The surface this binder covers combines an aromatic and hydrophobic patch with several arginines, spread over strands and loops of an RNA 2',3'-cyclic phosphodiesterase from unclassified Candidatus Bathyarchaeota. The binder is a 66-residue helical miniprotein. All structures and binding changes here are computed by a model rather than measured.

Target: MADRCFVSVDVDDAPLMAAFSRAQRAIESTGADVKSVEGENIHITLKFLGEIPESETAQVADLVRSISFKAFTLDFHGVGVFPGMSRPSVIWAGVSGEASEMLAVFTELEKGLRGLGFEPERRPFQPHVTLCRVRSGRNRAQLAEVIEMMKDEVFGPLKVEHIRFKKSILTKSGPIYTTLAESRVLE

Starting binder: MAEPGLSDEEFLMLLMEAFENSEDLDELRRKIEKLLRMVDDIDEEEAKERAEYHLEYGKERLRAKR

A model of the two together, with the target as the first chain:
């Protein structure tokens, strides 16, 4: 059985999770054809690794365990879309500012992954969580109005203490994530 | 045969790559249909219908490359 692997920051703050849920409900209330991400599956993806052999899994796990950083805060703010407002495919919540601490951790991770043979990410680092996928153009105008109203929405803070190496297991009700390793706590 | 499911974040990343790297509409359509089947666990007919929504951005992008 092939598993797909990634490195993430989990969202485990109850007020923040509730704020994301409220945004998802507002989007759903438009009647647009959307699929909301299950609350337990909302996360920031730092790097998607795809299917990797067991030997590489062990190396990535060791790399992630070797990373340490002082806990820091990300402030979730704003709603965006991909590829654009005329025909959004994905709706996401963003992070305020430059997120310098998250960028530093991402950069250390990328350097280690490059040493293991993984290609670097070509796109600029933009931490976010996916809230919904858009499946058709149903009620597109109503959807666009709600997204515009939320473009500067304040969702709240997340304390980041770990990055985690995960695998994704396919099930009929969606993916299930299992943690394979996590970074060290720096005192 | 369908591949294992995709996470929603993986769908976003692969859709971005499909828009950036496809040379023509037939290639892009095939990629989007495959991604939709993997993320929503839907059959080929439904994937073709849903792909048209996402393809509209791709049509504009491919015209702009010329």
């Amino acid at each position: 059985m092939a598993d797909r692997c990634f490195v993430s920051v989990d969202v485990d703050d109850a007020p923040l999770m509730a704020a994301f849920s409220r945004a998802q409900r507002a989007i759903e209330s438009t009647g647009a054809d959307v699929k909301s991400v299950e609350g337990e599956n909302i996360h920031i993806t730092l790097k998607f690794l795809g299917e990797i052999p067991e030997s590489e899994t062990a190396q990535v796990a060791d790399l992630v365990r070797s990373i340490s950083f002082k806990a820091f805060t990300l402030d979730f703010h704003g709603v965006g879309v991909f590829p654009g407002m005329s025909r959004p495919s994905v709706i996401w919540a963003g992070v305020s500012g430059e997120a310098s601490e998250m960028l530093a951790v991402f950069t250390e991770l990328e350097k280690g992954l490059r040493g293991l043979g993984f290609e670097p990410e070509r796109r600029p680092f933009q931490p976010h969580v996916t809230l919904c996928r858009v499946r058709s153009g149903r009620n597109r105008a109503q959807l666009a109005e709600v997204i515009e109203m939320m473009k500067d929405e304040v969702f709240g803070p997340l304390k980041v203490e770990h990055i985690r190496f995960k695998k994704s297991i396919l099930t009929k009700s969606g993916p299930i994530y299992t943690t394979l390793a996590e970074s060290r706590v720096l005192e | 045969m369908a591949e294992p499911g995709l996470s929603d974040e993986e769908f976003l990343m692969l859709l971005m790559e499909a828009f950036e790297n496809s040379e023509d509409l037939d290639e892009l359509r095939r990629k989007i249909e495959k991604l939709l089947r993997m993320v929503d666990d839907i059959d080929e007919e439904e994937a073709k219908e849903r792909a048209e929504y996402h393809l509209e951005y791709g049509k504009e992008r491919l015209r702009a490359k010329r």

Binder helix 1 lies against the target's Phe48 and Phe82, helix 2 meets its Arg133, and helix 3 covers its Pro83 to Ser89. Every mutant is built from and compared with the running best, initially the starting binder. Changes always refer to binder residues.

Problem. What do E10H in helix 1 and D40N in helix 2 do?

Solution. The mutant comes out far behind in the prediction, with no reliable pose. Binder Glu10 and Asp40 form salt bridges with target Arg4 and Arg133, respectively. Removing both negative charges plausibly costs both pairings.

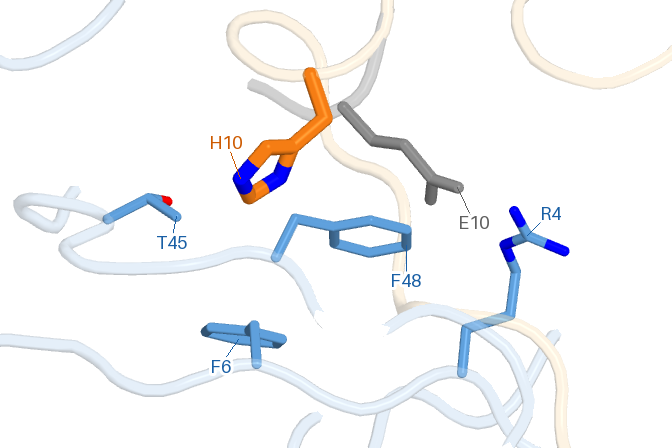
E10H laid onto the earlier pose near target Arg4 and Phe48, with the old side chain gray, the new orange and target residues blue. Only one of the repeated predictions is pictured each time, with dashes for its possible hydrogen bonds; a bond that most other predictions lack is treated as absent in the text.

Problem. How do D8S, L12F, M13I and A16 in place of methionine (M16A), all in helix 1, fare?

Solution. They are predicted to be beneficial, and all enter the running best. Binder Phe12 keeps leucine's contacts with target Phe82, Val90 and His128 and adds Trp92, while Ile13 settles against target Phe48. This packing may outweigh Ser8 losing the salt bridge to target Arg133 and Ala16 drawing back from target Arg123, though no change is tested alone.

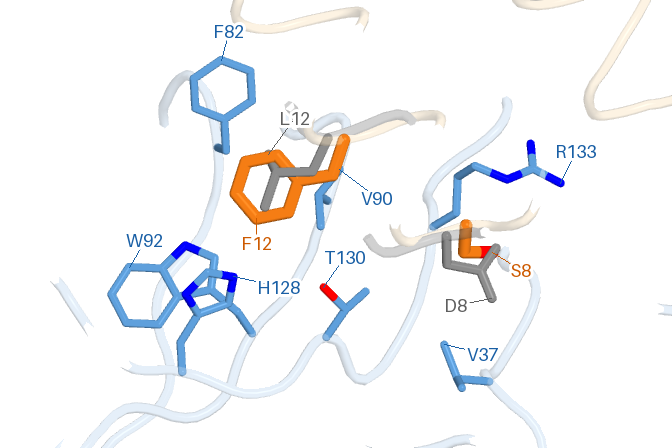
L12F and D8S with target Phe82, Val90, Trp92, His128 and Arg133.

Problem. What follows from E10K and F12R in helix 1, with E56D and Y57Q in helix 3?

Solution. The predicted effect is strongly negative, and the pose is uncertain. Binder Lys10 would bring like charge toward target Arg4, and Arg12 would put charge in a hydrophobic patch. The helix 3 changes alter side chains that rest on target Arg87 and Pro83.

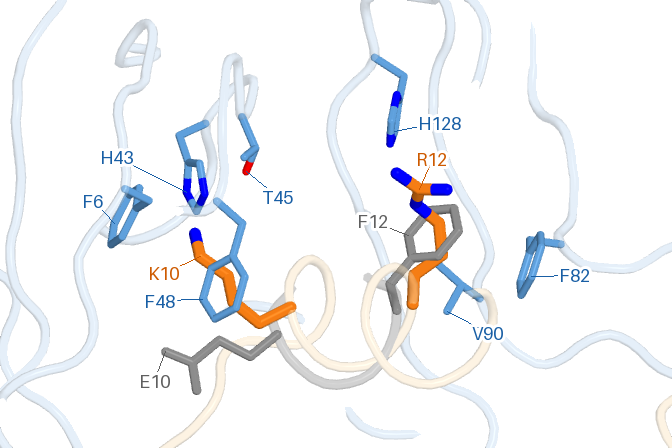
F12R and E10K with target Phe48, Phe82, Val90 and His128.

Problem. Where does a mutant with E3R, I13A, N21F and Y53Q rank?

Solution. It ranks far lower. Binder Tyr53, in helix 3, packs against target Arg87, Pro88, Val134, Ser136 and Gly137 and hydrogen-bonds to the Pro88 backbone. Glutamine holds only Arg87, and neighboring helix 3 contacts disappear. Ala13 also leaves target Phe48. Phe21's new packing on target Arg122 and Arg123 apparently cannot compensate, and position 3 stays free.

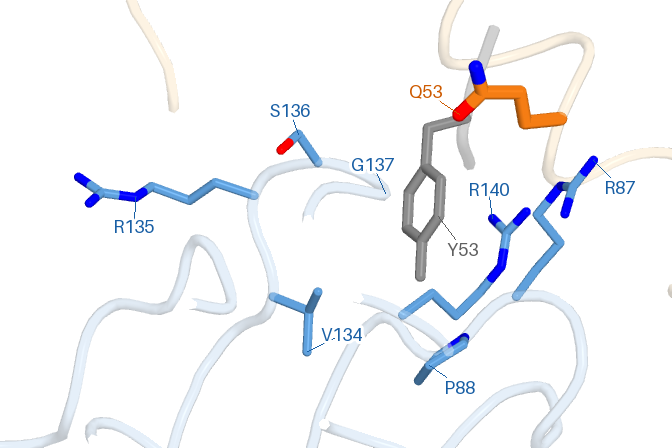
Y53Q with target Arg87, Pro88, Val134, Ser136 and Gly137.

Problem. What about S8G and A16I in helix 1, with Y53D and H54Y in helix 3?

Solution. The set is predicted to be strongly deleterious. Binder Asp53 retains only target Arg87, suggesting that a complementary charge cannot replace the broad ring. Tyr54 preserves histidine's hydrogen bond to target Ser89, Ile16 reaches target Arg123, and Gly8, like serine, only grazes the surface.

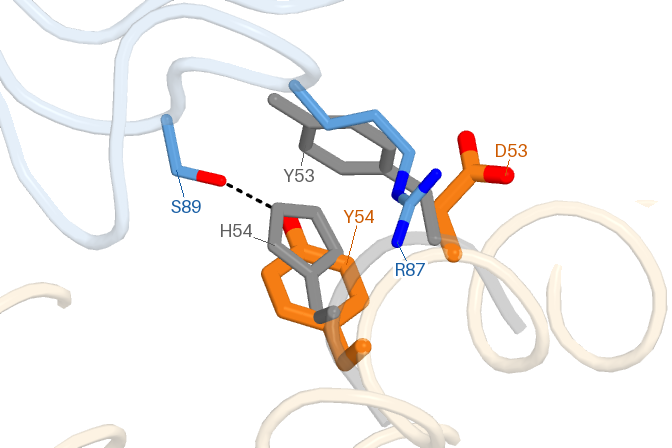
Y53D and H54Y near target Arg87 and Ser89, with the old binder laid onto the new pose.

Problem. How do A2D in the N-terminal loop and L15M in helix 1 compare?

Solution. The pair comes out behind in the prediction. Binder Met15 touches target Phe82 just as leucine does, and Asp2 loses only glancing contact with target Leu170 and Thr171. The contacts offer no clear explanation.

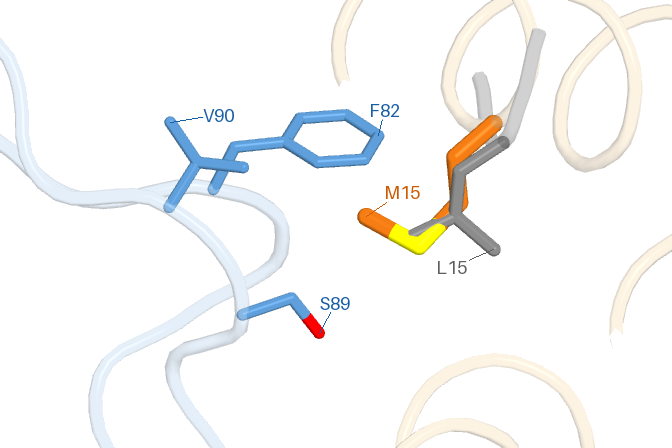
L15M with target Phe82, Ser89 and Val90.

Problem. What is the effect of N21V in helix 1 and E56K in helix 3?

Solution. The predicted effect is large and negative. Binder Lys56 still lies against target Arg87, but the charge reversal probably turns attraction into repulsion. Val21 gives up only a faint contact with target Arg122.

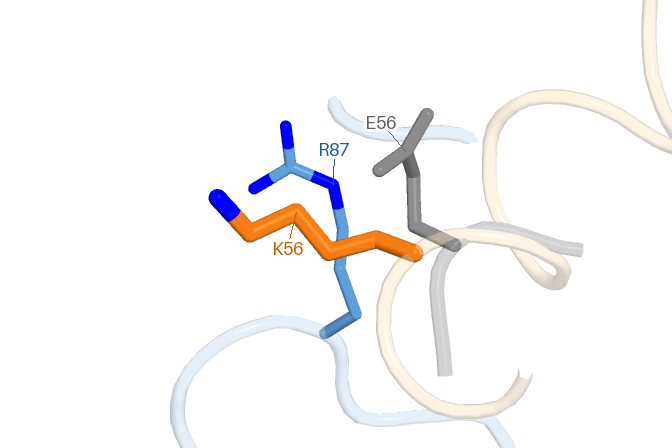
E56K beside target Arg87.

Problem. How does E3Y in the N-terminal loop fare with Y57H in helix 3?

Solution. This mutant ranks much lower and has no dependable pose. Binder Glu3 has no steady contact to lose, whereas Tyr57 rests on target Pro83. A smaller, more polar ring may cover that proline less well.

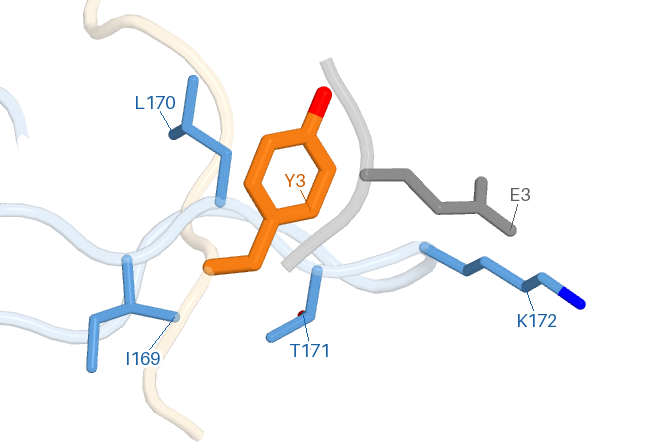
E3Y laid onto the earlier pose near target Leu170 and Thr171.

Problem. What happens with L6Y in the N-terminal loop and E10V in helix 1?

Solution. The mutant falls far behind in the prediction, and the binder shifts. Both new side chains pack on target Phe48, but both lose target Arg4, including Glu10's salt bridge. Hydrophobic contact seems a poor trade for that charge pair.

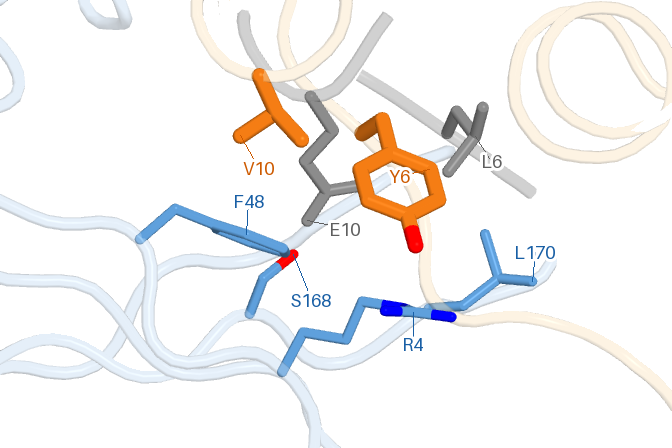
E10V and L6Y with target Arg4, Phe48 and Leu170.

Problem. What do E3P and E56R do together?

Solution. They are predicted to be highly deleterious, leaving the pose unresolved. Binder Arg56 would face target Arg87 with like charge, as lysine does. Proline may also constrain the N-terminal loop, so the cause is not isolated.

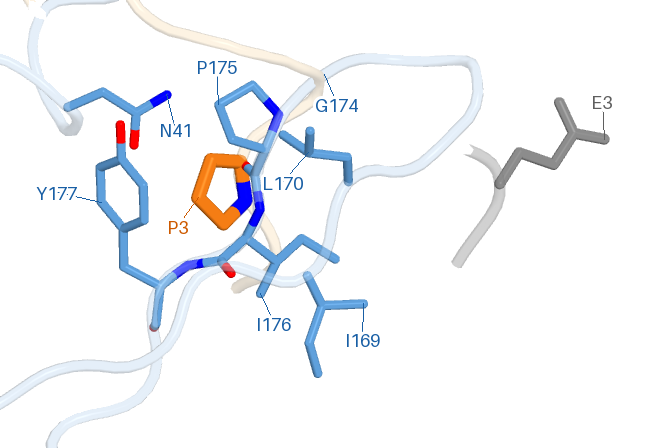
E3P laid onto the earlier pose near target Asn41, Leu170 and Pro175.

Problem. How do the loop changes E3R, G5E and S7K fare alongside Y53Q?

Solution. The mutant ranks far lower, in a shifted pose. Binder Glu5 meets target Val37 and Asn41 but loses glycine's backbone hydrogen bond to target Arg4. Arg3 only brushes the target, and Lys7 makes no steady contact. Gln53 keeps just target Ser136, again pointing to the value of tyrosine's reach.

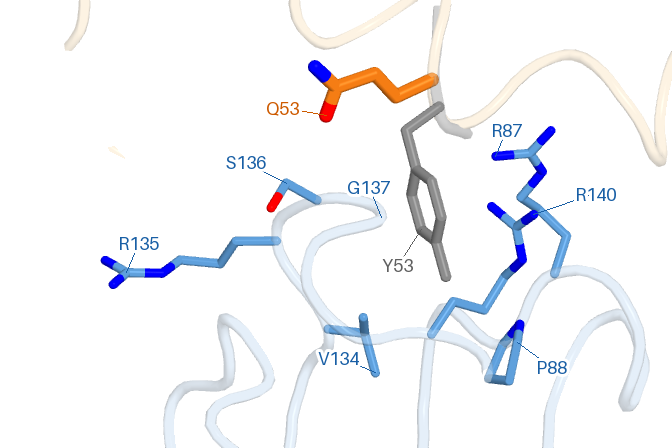
Y53Q with target Arg87, Pro88, Val134 and Ser136.

Problem. What comes of V39L in helix 2 and R50Y in helix 3?

Solution. The pair is predicted to be about neutral and is not kept. Binder Leu39 packs on target Arg133 as valine does. Tyr50 replaces a like-charge encounter with a hydrogen bond to target Arg135 and packs there and on Ser136. Why this brings no gain is unclear from the contacts.

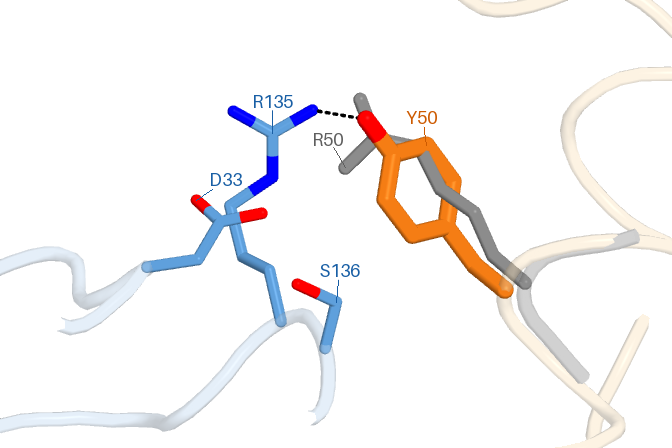
R50Y with target Arg135 and Ser136.

Problem. How do L14F and F19Y, both in helix 1, perform?

Solution. The mutant comes out ahead in the prediction and becomes the running best. Binder Leu14 has no steady partner, but phenylalanine reaches target Phe48. Tyr19 retains the packing on target Phe82 and Pro83. The added aromatic contact is a plausible cause, although the changes are not separated.

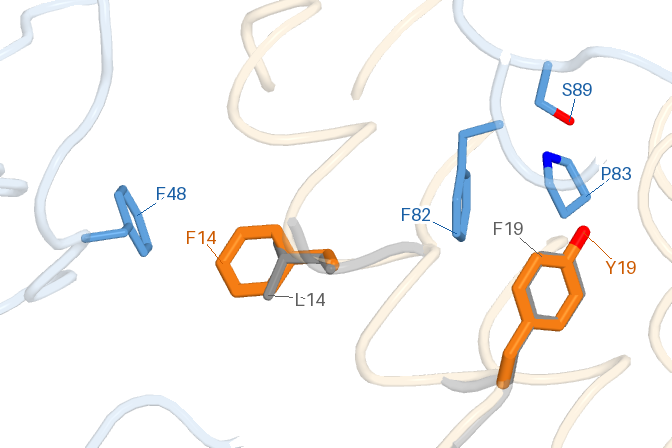
F19Y and L14F with target Phe48, Phe82 and Pro83.

Problem. What is the result of N21L with Y53E?

Solution. The predicted effect is sharply negative, with no trustworthy pose. Binder Asn21 only skims target Arg122, so suspicion falls on position 53, where glutamate is another polar replacement lacking the ring's packing surface.

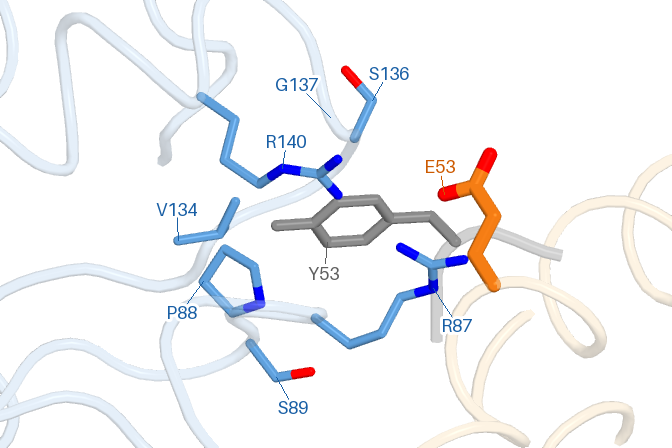
Y53E with target Arg87, Pro88, Val134 and Ser136.

Problem. Where do H54R and Y57D in helix 3 leave the binder?

Solution. It ranks much lower, and its placement is uncertain. Binder Arg54 replaces the hydrogen-bond partner of target Ser89 and adds positive charge near several target arginines. Asp57 removes the ring that covers target Pro83. Either could contribute.

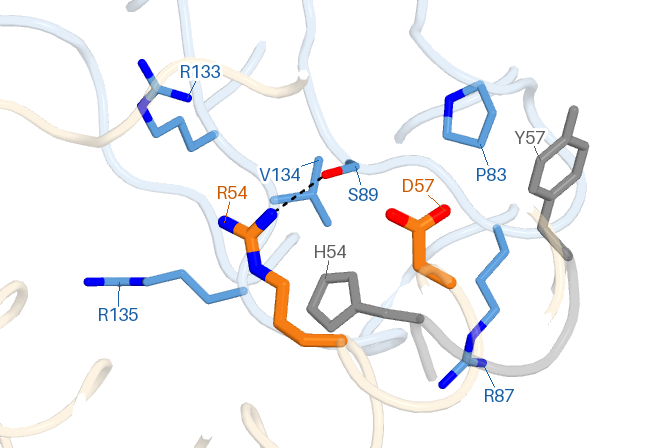
H54R and Y57D with target Pro83, Arg87, Ser89 and Arg135.

Problem. What do F12M, I13Y, A16M and H54Y do?

Solution. Together they are predicted to be deleterious. Binder Met12 keeps target Val90 but loses Phe82, Trp92 and His128, the likeliest cost. Tyr13 and Met16 retain their partners, while Tyr19 loses target Pro83. Tyr54 trades the hydrogen bond to target Ser89 for one to the Val134 backbone.

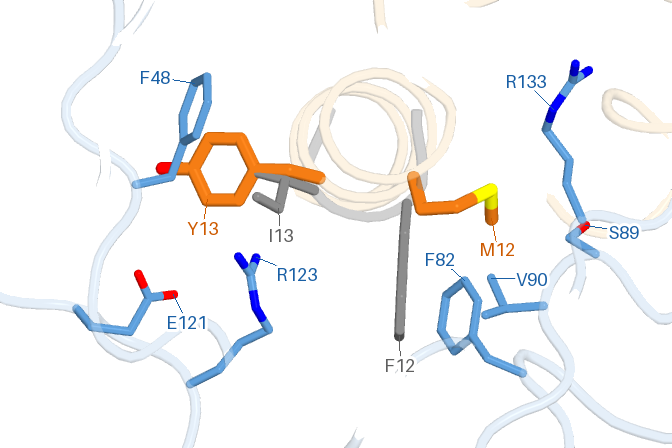
F12M and I13Y with target Phe48, Phe82 and Val90.

The best design overall carries D8S, L12F, M13I, L14F, M16A and F19Y. It ranks far higher than the start in predicted binding, with a confidently modelled interface.

Final binder: MAEPGLSSEEFFIFLAEAYENSEDLDELRRKIEKLLRMVDDIDEEEAKERAEYHLEYGKERLRAKR

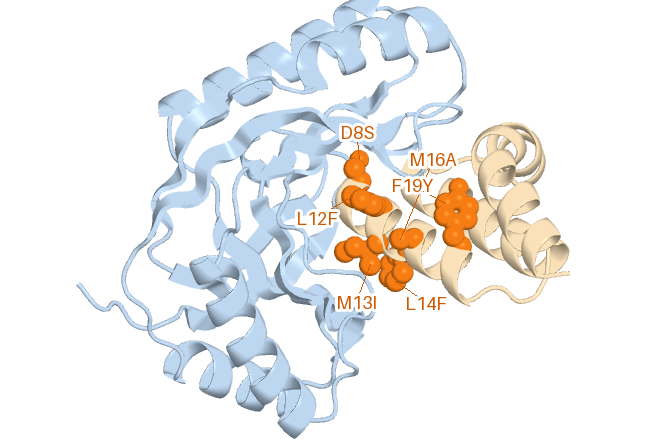
The final complex, with the target pale blue, the binder pale orange and side chains that differ from the start as orange spheres.

The predictions favor aromatic and hydrophobic packing along binder helix 1: Phe12 against target Phe82, Val90, Trp92 and His128, Ile13 and Phe14 against target Phe48, and Leu15 and Tyr19 against target Phe82. In helix 3, they favor tyrosine at 53 across the target's Pro88 and Val134 to Gly137 region, tyrosine at 57 on target Pro83, and His54 beside target Ser89. Acidic side chains at binder positions 10, 40 and 56 suit target Arg4, Arg133 and Arg87, while position 8 can do without one.

Since changes always come in groups, these preferences are inferences. They argue against positive charge at binder positions 10 and 56, against losing the ring at 12, and against smaller polar replacements for Tyr53 and Tyr57.